# Mutating a minibinder against a Bacillota isochorismatase

The target is an isochorismatase from Bacillota.

Target sequence: MSKFKFQKEDAVLLVIDLQEKLMKAMKDKEKVYKNTNLLVGTAEKFQIPIIITEQYPKGLGPTVEEINQDIDCTYIEKMTFTALIEEMKNKLAELGKKTILVTGSETHICVFQTVRDLLEDDYKVFVVKDAVCSRFDENYENGLDLMKEAGAVITNAETIVFDILEKSGTPEFKAISSLLK

Starting binder sequence: GDDALFSETFNTYLVLAPLLNDDEVFAVFDEFLDADAVRWANADGSQGARDAAGARLREVANRAMRLMERKLAEQ

Predicted starting complex, target first:
Amino acid sequence: MSKFKFQKEDAVLLVIDLQEKLMKAMKDKEKVYKNTNLLVGTAEKFQIPIIITEQYPKGLGPTVEEINQDIDCTYIEKMTFTALIEEMKNKLAELGKKTILVTGSETHICVFQTVRDLLEDDYKVFVVKDAVCSRFDENYENGLDLMKEAGAVITNAETIVFDILEKSGTPEFKAISSLLK
Amino acid sequence: GDDALFSETFNTYLVLAPLLNDDEVFAVFDEFLDADAVRWANADGSQGARDAAGARLREVANRAMRLMERKLAEQ
């Protein structure tokens, strides 16, 4: 089976640390919000579970309101940079899913460490390059390069959404088409 | 430069804030983020506006660093 095939029935959408005080330092945050919301809307339509992580929200604030959180999702708080803590491992085991679609910040820190840990635990990982960000371009590019070398599939939001849809002219396509603009 | 100072201050906060768990530290960090936002808002502005924004960022960053160092020493 090709590592590039996204198996939506086996997938979880992971939204990493898109928190108020982190995102104030990010320049490309509007693109990340738009593309993350596209993925959240698609995941909802295709019943893909959604997990949102927050690092030390007392000090970094909650997930920004720009991310659609009027949805059925799981929140996991962590003090580590990696999101693959015991609570996350237990949740993924409960869901029985082995494919992870990744958005979040920062690309080279929490996103990278989480993706590396997931790959070491034999998860298939897709990183959405236009739904992750770092404060500086050098760090963003470094994070993507490391994750690609580690075995993650680097994709973008439009590519993965159309792979999930598979064909045009469906009620699902119509439902998410406004998010694609 | 100011990007290096911002990164040092931000990274120090990420490491120390959970240990210190201190409202003064949270507050100065908010002020620090606001100063950086003003700096970026003035990036295309006059030299005077850029200089003033840079000076404000440096002032707040140094204050945040001194506060975190003092609070850590009090542990």
């Amino acid at each position: 089976m090709s590592k590039f095939k996204f198996q939506k029935e086996d997938a979880v959408l992971l939204v990493i640390d898109l928190q108020e005080k982190l995102m104030k330092a990010m320049k490309d945050k509007e693109k990340v919000y738009k593309n993350t919301n596209l993925l959240v809307g698609t995941a909802e339509k295709f019943q893909i579970p959604i997990i949102i992580t927050e690092q030390y929200p007392k000090g970094l604030g909650p997930t920004v309101e720009e991310i659609n959180q009027d949805i059925d999702c799981t929140y996991i708080e962590k003090m580590t940079f990696t999101a693959l803590i015991e609570e996350m491992k237990n949740k993924l085991a409960e869901l029985g899913k082995k494919t992870i679609l990744v958005t979040g910040s920062e690309t080279h820190i929490c996103v990278f460490q989480t993706v590396r840990d997931l790959l070491e635990d034999d998860y298939k990982v897709f990183v959405v390059k236009d739904a992750v960000c770092s404060r500086f371009d050098e760090n963003y590019e470094n994070g993507l390069d490391l994750m690609k070398e580690a075995g993650a599939v680097i994709t973008n939001a439009e590519t993965i959404v159309f792979d999930i849809l598979e064909k045009s002219g469906t009620p699902e396509f119509k439902a998410i088409s406004s998010l694609l603009k | 430069g100011d990007d290096a100072l911002f990164s040092e201050t931000f990274n120090t906060y990420l490491v120390l804030a959970p240990l210190l768990n201190d409202d003064e530290v949270f507050a100065v960090f908010d002020e620090f983020l606001d100063a950086d936002a003003v700096r970026w808002a003035n990036a295309d502005g006059s030299q005077g506006a850029r200089d003033a924004a840079g000076a404000r960022l440096r002032e707040v960053a140094n204050r945040a660093m001194r506060l975190m160092e003092r609070k850590l020493a009090e542990q």

Nothing here is measured; every structure and every effect on binding is a model's prediction.

## Candidate 1

With F10L/W40E, the binder is predicted to hold the target less avidly than the starting design does. In binder helix 1, F10 rests against target L22 and A25, and the smaller leucine keeps no lasting contact. In helix 2, W40 only grazes target K27, whereas E40 forms a salt bridge with target R135. The new charge pair apparently cannot repay the lost packing.

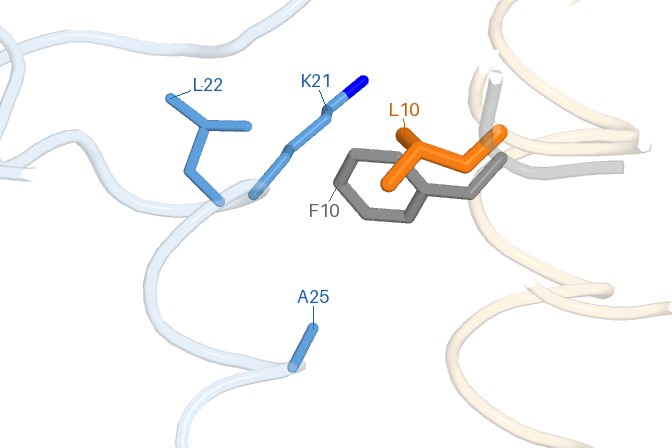
F10L beside target K21, L22 and A25, with the old side chain gray, the new one orange and target residues blue. Here and below, any dashes link polar atoms that lie close in one sampled model; the discussion ignores those that don't recur across predictions.

## Candidate 2

Consider F6E/Y13K, which is expected to worsen binding greatly. Binder F6 lies against target A25 and R135, while binder Y13 covers target G59 and L60 and hydrogen-bonds to the G59 backbone. The candidate cannot be placed reliably, plausibly because flexible, charged side chains make poor substitutes for two broad rings on helix 1.

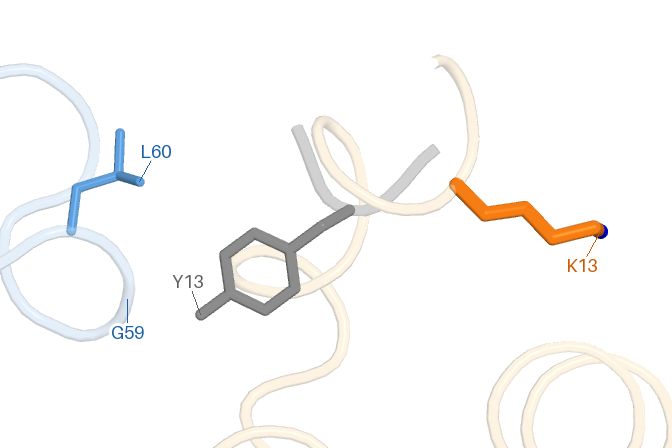
Y13K, overlaid on the incumbent's pose, near target G59 and L60.

## Candidate 3

When F10V/F26G is applied, modelled binding weakens sharply. On binder helix 2, F26 spans target Y56, K58 and G59. Glycine removes that side chain and may loosen the helix, while valine shortens the reach of binder position 10. No dependable complex emerges, and either mutation could be responsible.

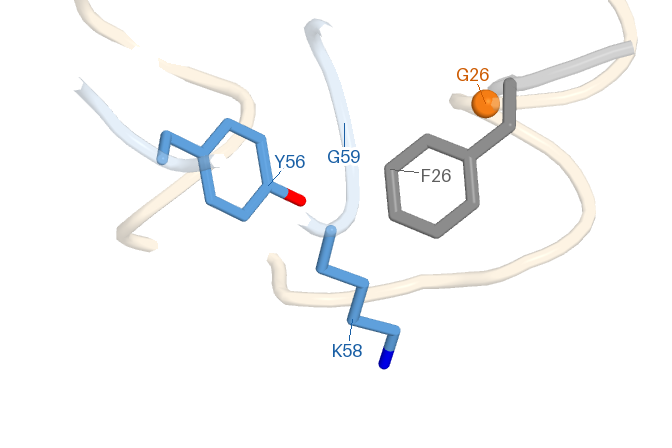
F26G with target Y56, K58 and G59.

## Candidate 4

Against the incumbent, the D3P/F26V/L33V variant loses heavily on predicted affinity. Binder D3 normally touches target F136, and binder L33 leans on target K21 and K24. The new arrangement is uncertain, but two short, branched valines probably strip packing surface from helix 2. The proline's effect cannot be separated from theirs.

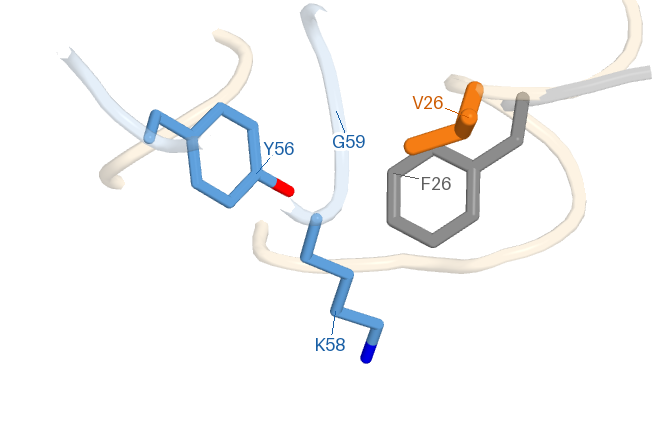
F26V opposite target Y56, K58 and G59.

## Candidate 5

D3F/S7H/Y13T severely weakens computed binding. Rings replace binder D3, beside target F136, and binder S7, which only brushes target R135 and F136. Threonine, meanwhile, is probably too short to reproduce the tyrosine's hydrogen bond to target G59. Without a trustworthy structure, crowding at one site cannot be distinguished from lost contact at the other.

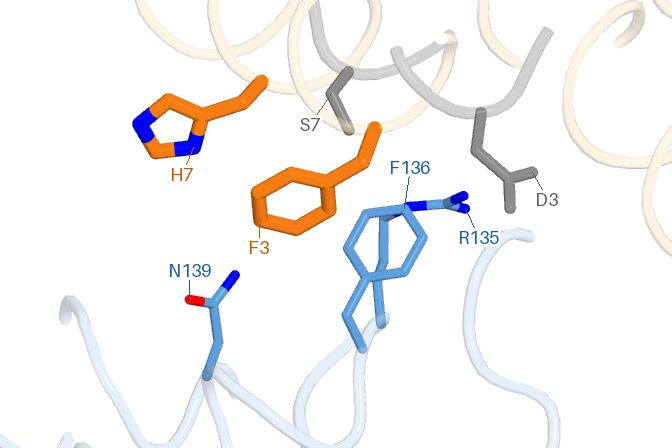
D3F and S7H near target R135, F136 and N139.

## Candidate 6

In the predictions, Y13S/F26R/D36W appears to compromise binding badly, leaving the binder's placement unresolved. Both binder rings around target G59 disappear, and the arginine could bring positive charge close to target K58. Binder D36 has only a glancing contact with target R135 to lose, though a bulky replacement may carry its own cost.

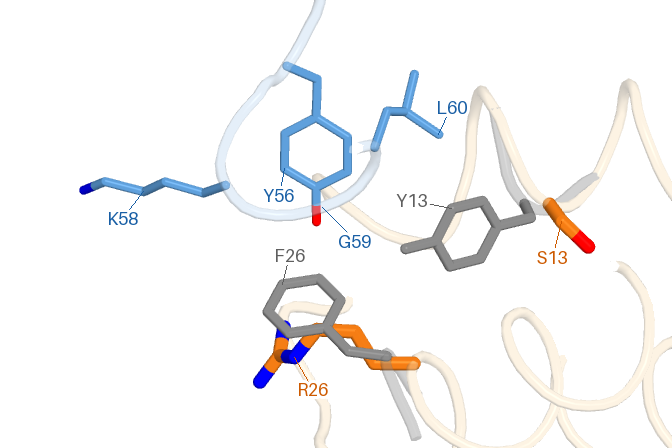
F26R and Y13S around target Y56, K58, G59 and L60.

## Candidate 7

With L14W/D22S/D44N, the binder is predicted to grip the target more avidly. On helix 1, L14 reaches only target L60. Tryptophan keeps that contact, adds target L22, Q55, F81, I109 and C110, and hydrogen-bonds to Q55, although binder Y13 slips off target L60.

Binder loop positions 22 and 44 make no stable contact before or after. The likeliest explanation is therefore the large indole filling a mostly hydrophobic pocket, though it is not tested alone. All three mutations carry forward.

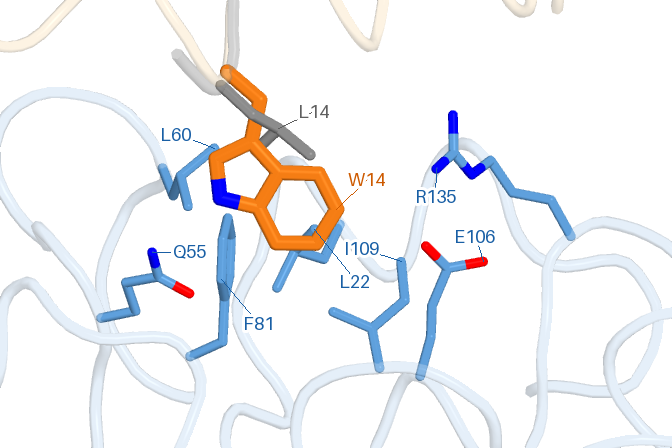
L14W among target L22, Q55, L60, F81 and I109.

## Candidate 8

Consider S7M/N11W/P18I, which is expected to bind far worse than the new incumbent. There, binder S7 sits against target F136, binder N11 hydrogen-bonds to target R135, and binder P18 nestles against target Y56 and M79. Larger hydrophobic residues may overfill this face of helix 1, but no convincing complex is available to confirm it.

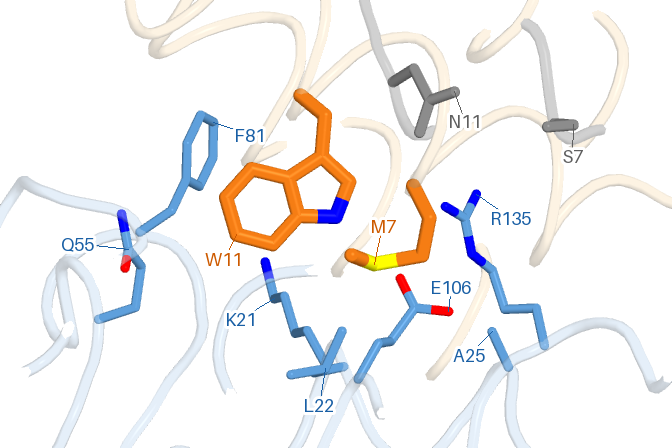
N11W and S7M with target residues including L22, F81, E106 and R135.

## Candidate 9

When D36N/W40Q is applied, predicted binding strengthens. On binder helix 2, position 36 has no persistent contact in either form, and glutamine gives up the packing of W40 against target K27 without finding another partner. The contacts do not explain the gain. This candidate becomes the incumbent.

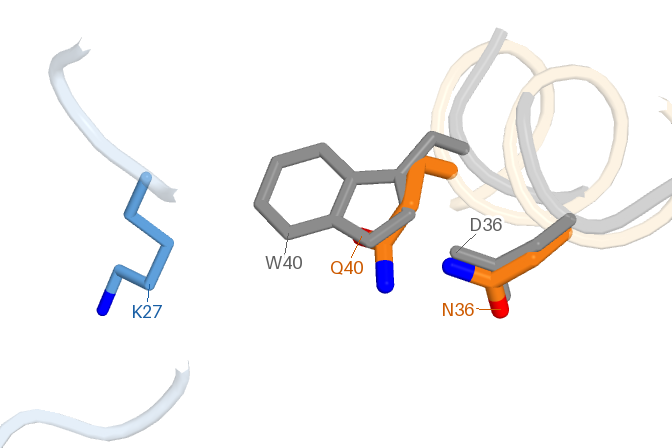
W40Q and D36N with target K27.

## Candidate 10

Against the incumbent, W14Q/A17F/F29V loses by a wide margin on computed affinity. Binder Q14 abandons the tryptophan's pocket and hydrogen-bonds to target R135. Binder position 17 trades a backbone hydrogen bond to target Y56 for packing against Q55, Y56 and L60, while binder P18 loses touch with that tyrosine.

On helix 2, valine drops the contact between F29 and target K21. Binder D34 gains a salt bridge to target K24, but the losses seem to outweigh the additions.

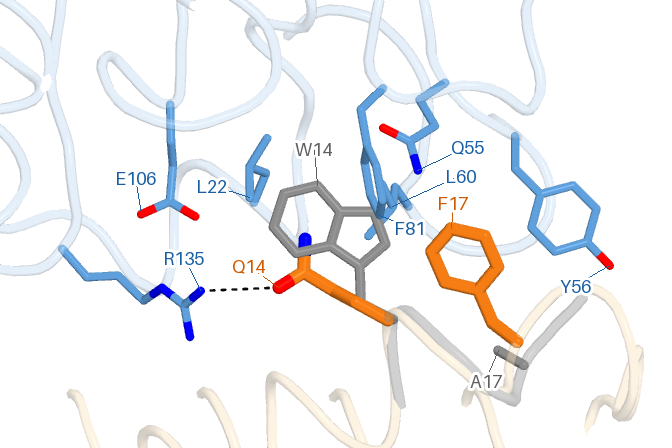
W14Q and A17F near target Q55, Y56, L60, F81 and R135.

## Candidate 11

D3N/S7N/Q40W improves predicted binding. Binder N3 and N7 both stay against target F136, and N7 adds a hydrogen bond to target R135. The restored W40 now lies across target A25, M26 and K27, while binder W14 loses its hydrogen bond to target Q55. The added polar contact and broader packing could each contribute, and all three mutations enter the incumbent.

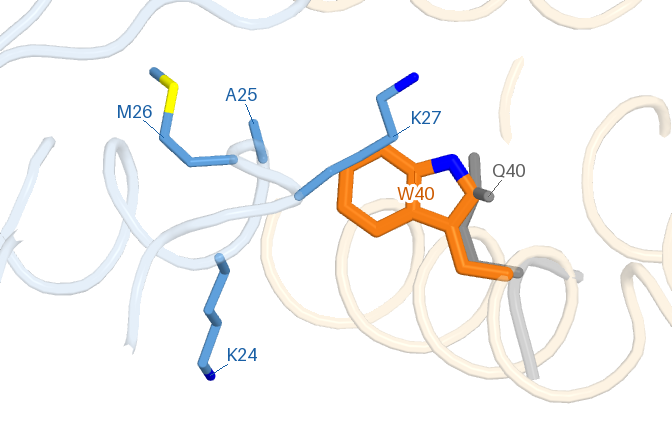
Q40W alongside target K24, A25, M26 and K27.

## Candidate 12

As modelled, N11L/D30N appears to compromise binding. Leucine cannot make the hydrogen bond from binder N11 to target R135, and the salt bridge from binder D30 to target K21 becomes a hydrogen bond. Elsewhere, binder N3 leaves target F136, and binder W14 regains its bond to target Q55 but loses L60 and C110. Poorer pairing with the target's positive charges is a reasonable reading.

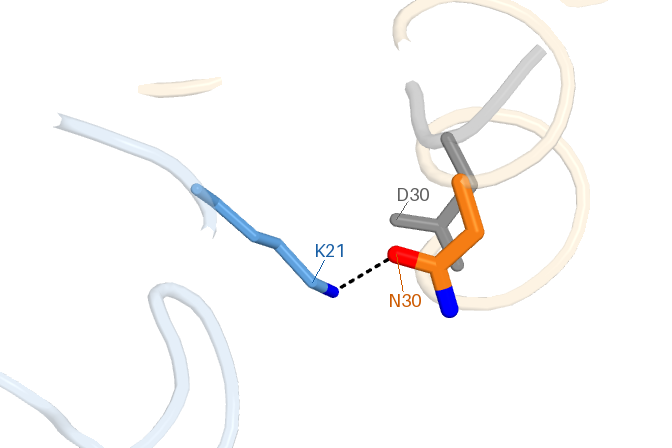
D30N facing target K21.

## Candidate 13

With F10W/A17K/N21D, the binder is expected to bind far less avidly, and it finds no well-defined position. Binder F10 fits against target L22, A25 and R135, where tryptophan may be too large. The other mutations put charges at binder A17, whose backbone bonds to target Y56, and at loop residue N21, which hydrogen-bonds to target K58. Any of the three could contribute.

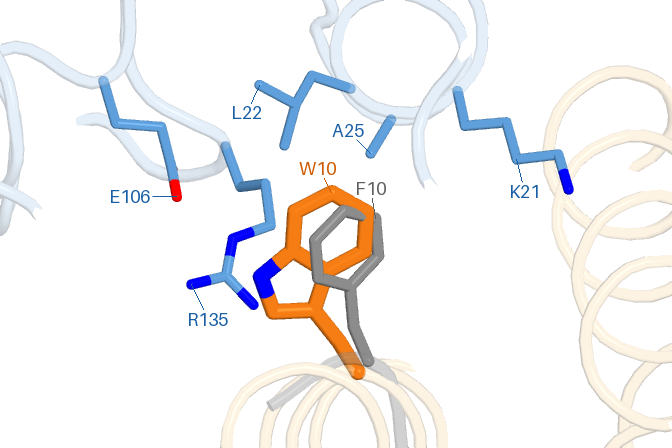
F10W beside target K21, L22, A25, E106 and R135.

## Candidate 14

Consider F6R/A17E/F29V, which makes predicted binding much worse. Arginine replaces a binder ring lying against target R135, inviting repulsion. Glutamate brings charge near target Y56, and valine removes the ring that meets target K21. These are inferences from the incumbent, since the candidate's own geometry is unreliable.

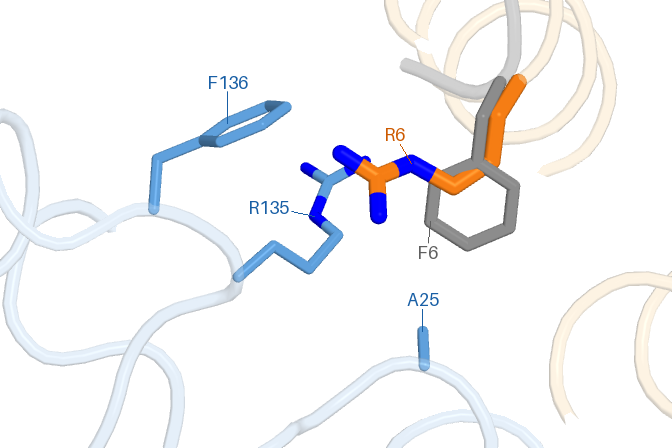
F6R near target A25, R135 and F136.

## Candidate 15

When N3F/N21L/W40Q is applied, computed binding weakens greatly. Binder position 3 still touches target F136, but binder L21 forfeits the hydrogen bond to target K58 and merely skims Y56. Binder Q40 lets go of target A25, M26 and K27. Because W40Q also accompanies the gain in candidate 9, the lost loop bond is a plausible culprit, although the tryptophan's value may depend on context.

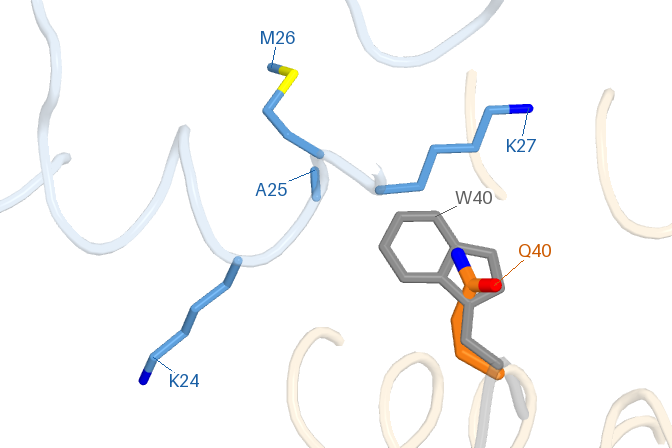
W40Q alongside target K24, A25, M26 and K27.

## Candidate 16

Against the incumbent, N7S/W14M/F26H falls far behind on predicted affinity. Binder S7 loses the hydrogen bond to target R135, and binder M14 retains only target L22 and L60 from the pocket. Binder H26 keeps target Y56 and G59, adding a hydrogen bond to Y56, but loses K58. Binder Y13 also stops packing against target G59. Thinner contact at several sites probably adds up.

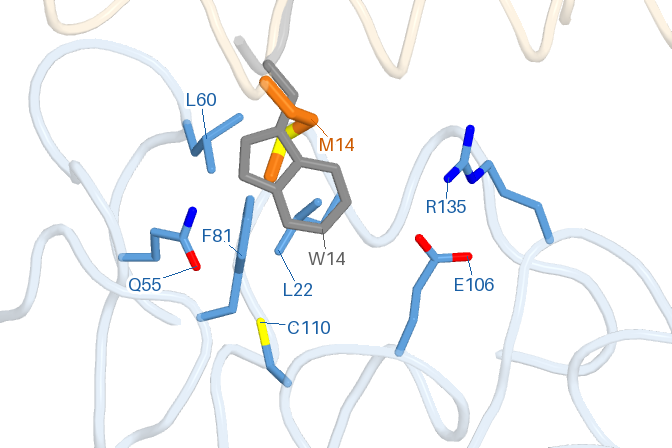
W14M among target L22, Q55, L60, F81 and C110.

## What the target wants from a binder

The best design is candidate 11, which carries D3N/S7N/L14W/D22S/D36N/D44N and is predicted to bind far better than the start, with a confidently modelled interface.

Final binder sequence: GDNALFNETFNTYWVLAPLLNSDEVFAVFDEFLDANAVRWANANGSQGARDAAGARLREVANRAMRLMERKLAEQ

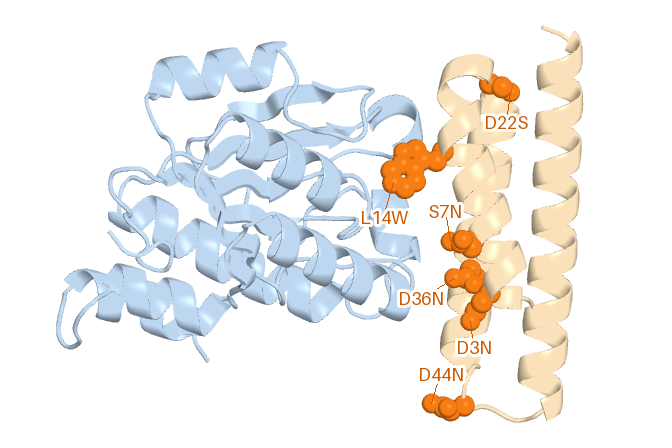
The final complex, with the target pale blue, the binder pale orange and side chains that differ from the start as orange spheres.

The predictions favor an aromatic face built around binder W14, in the pocket lined by target L22, Q55, L60, F81, I109 and C110. Binder F6 and F10 cover target A25 and R135, binder Y13 and F26 flank target G59, and compact binder A17 and P18 meet target Y56. On helix 2, hydrophobic F29 and L33 lie against target K21. Binder W40 adds packing, though the evidence for it is mixed.

They also favor polar partners for the target's basic residues: binder N7 and N11 for R135, binder N21 for K58, and acidic binder D30 for K21.

They disfavor shrinking the central aromatics, replacing them with charges, enlarging binder positions 17 and 18, and trading hydrogen-bonding asparagines for hydrophobic residues. Every candidate combines mutations, so this overall pattern is better supported than any single preference.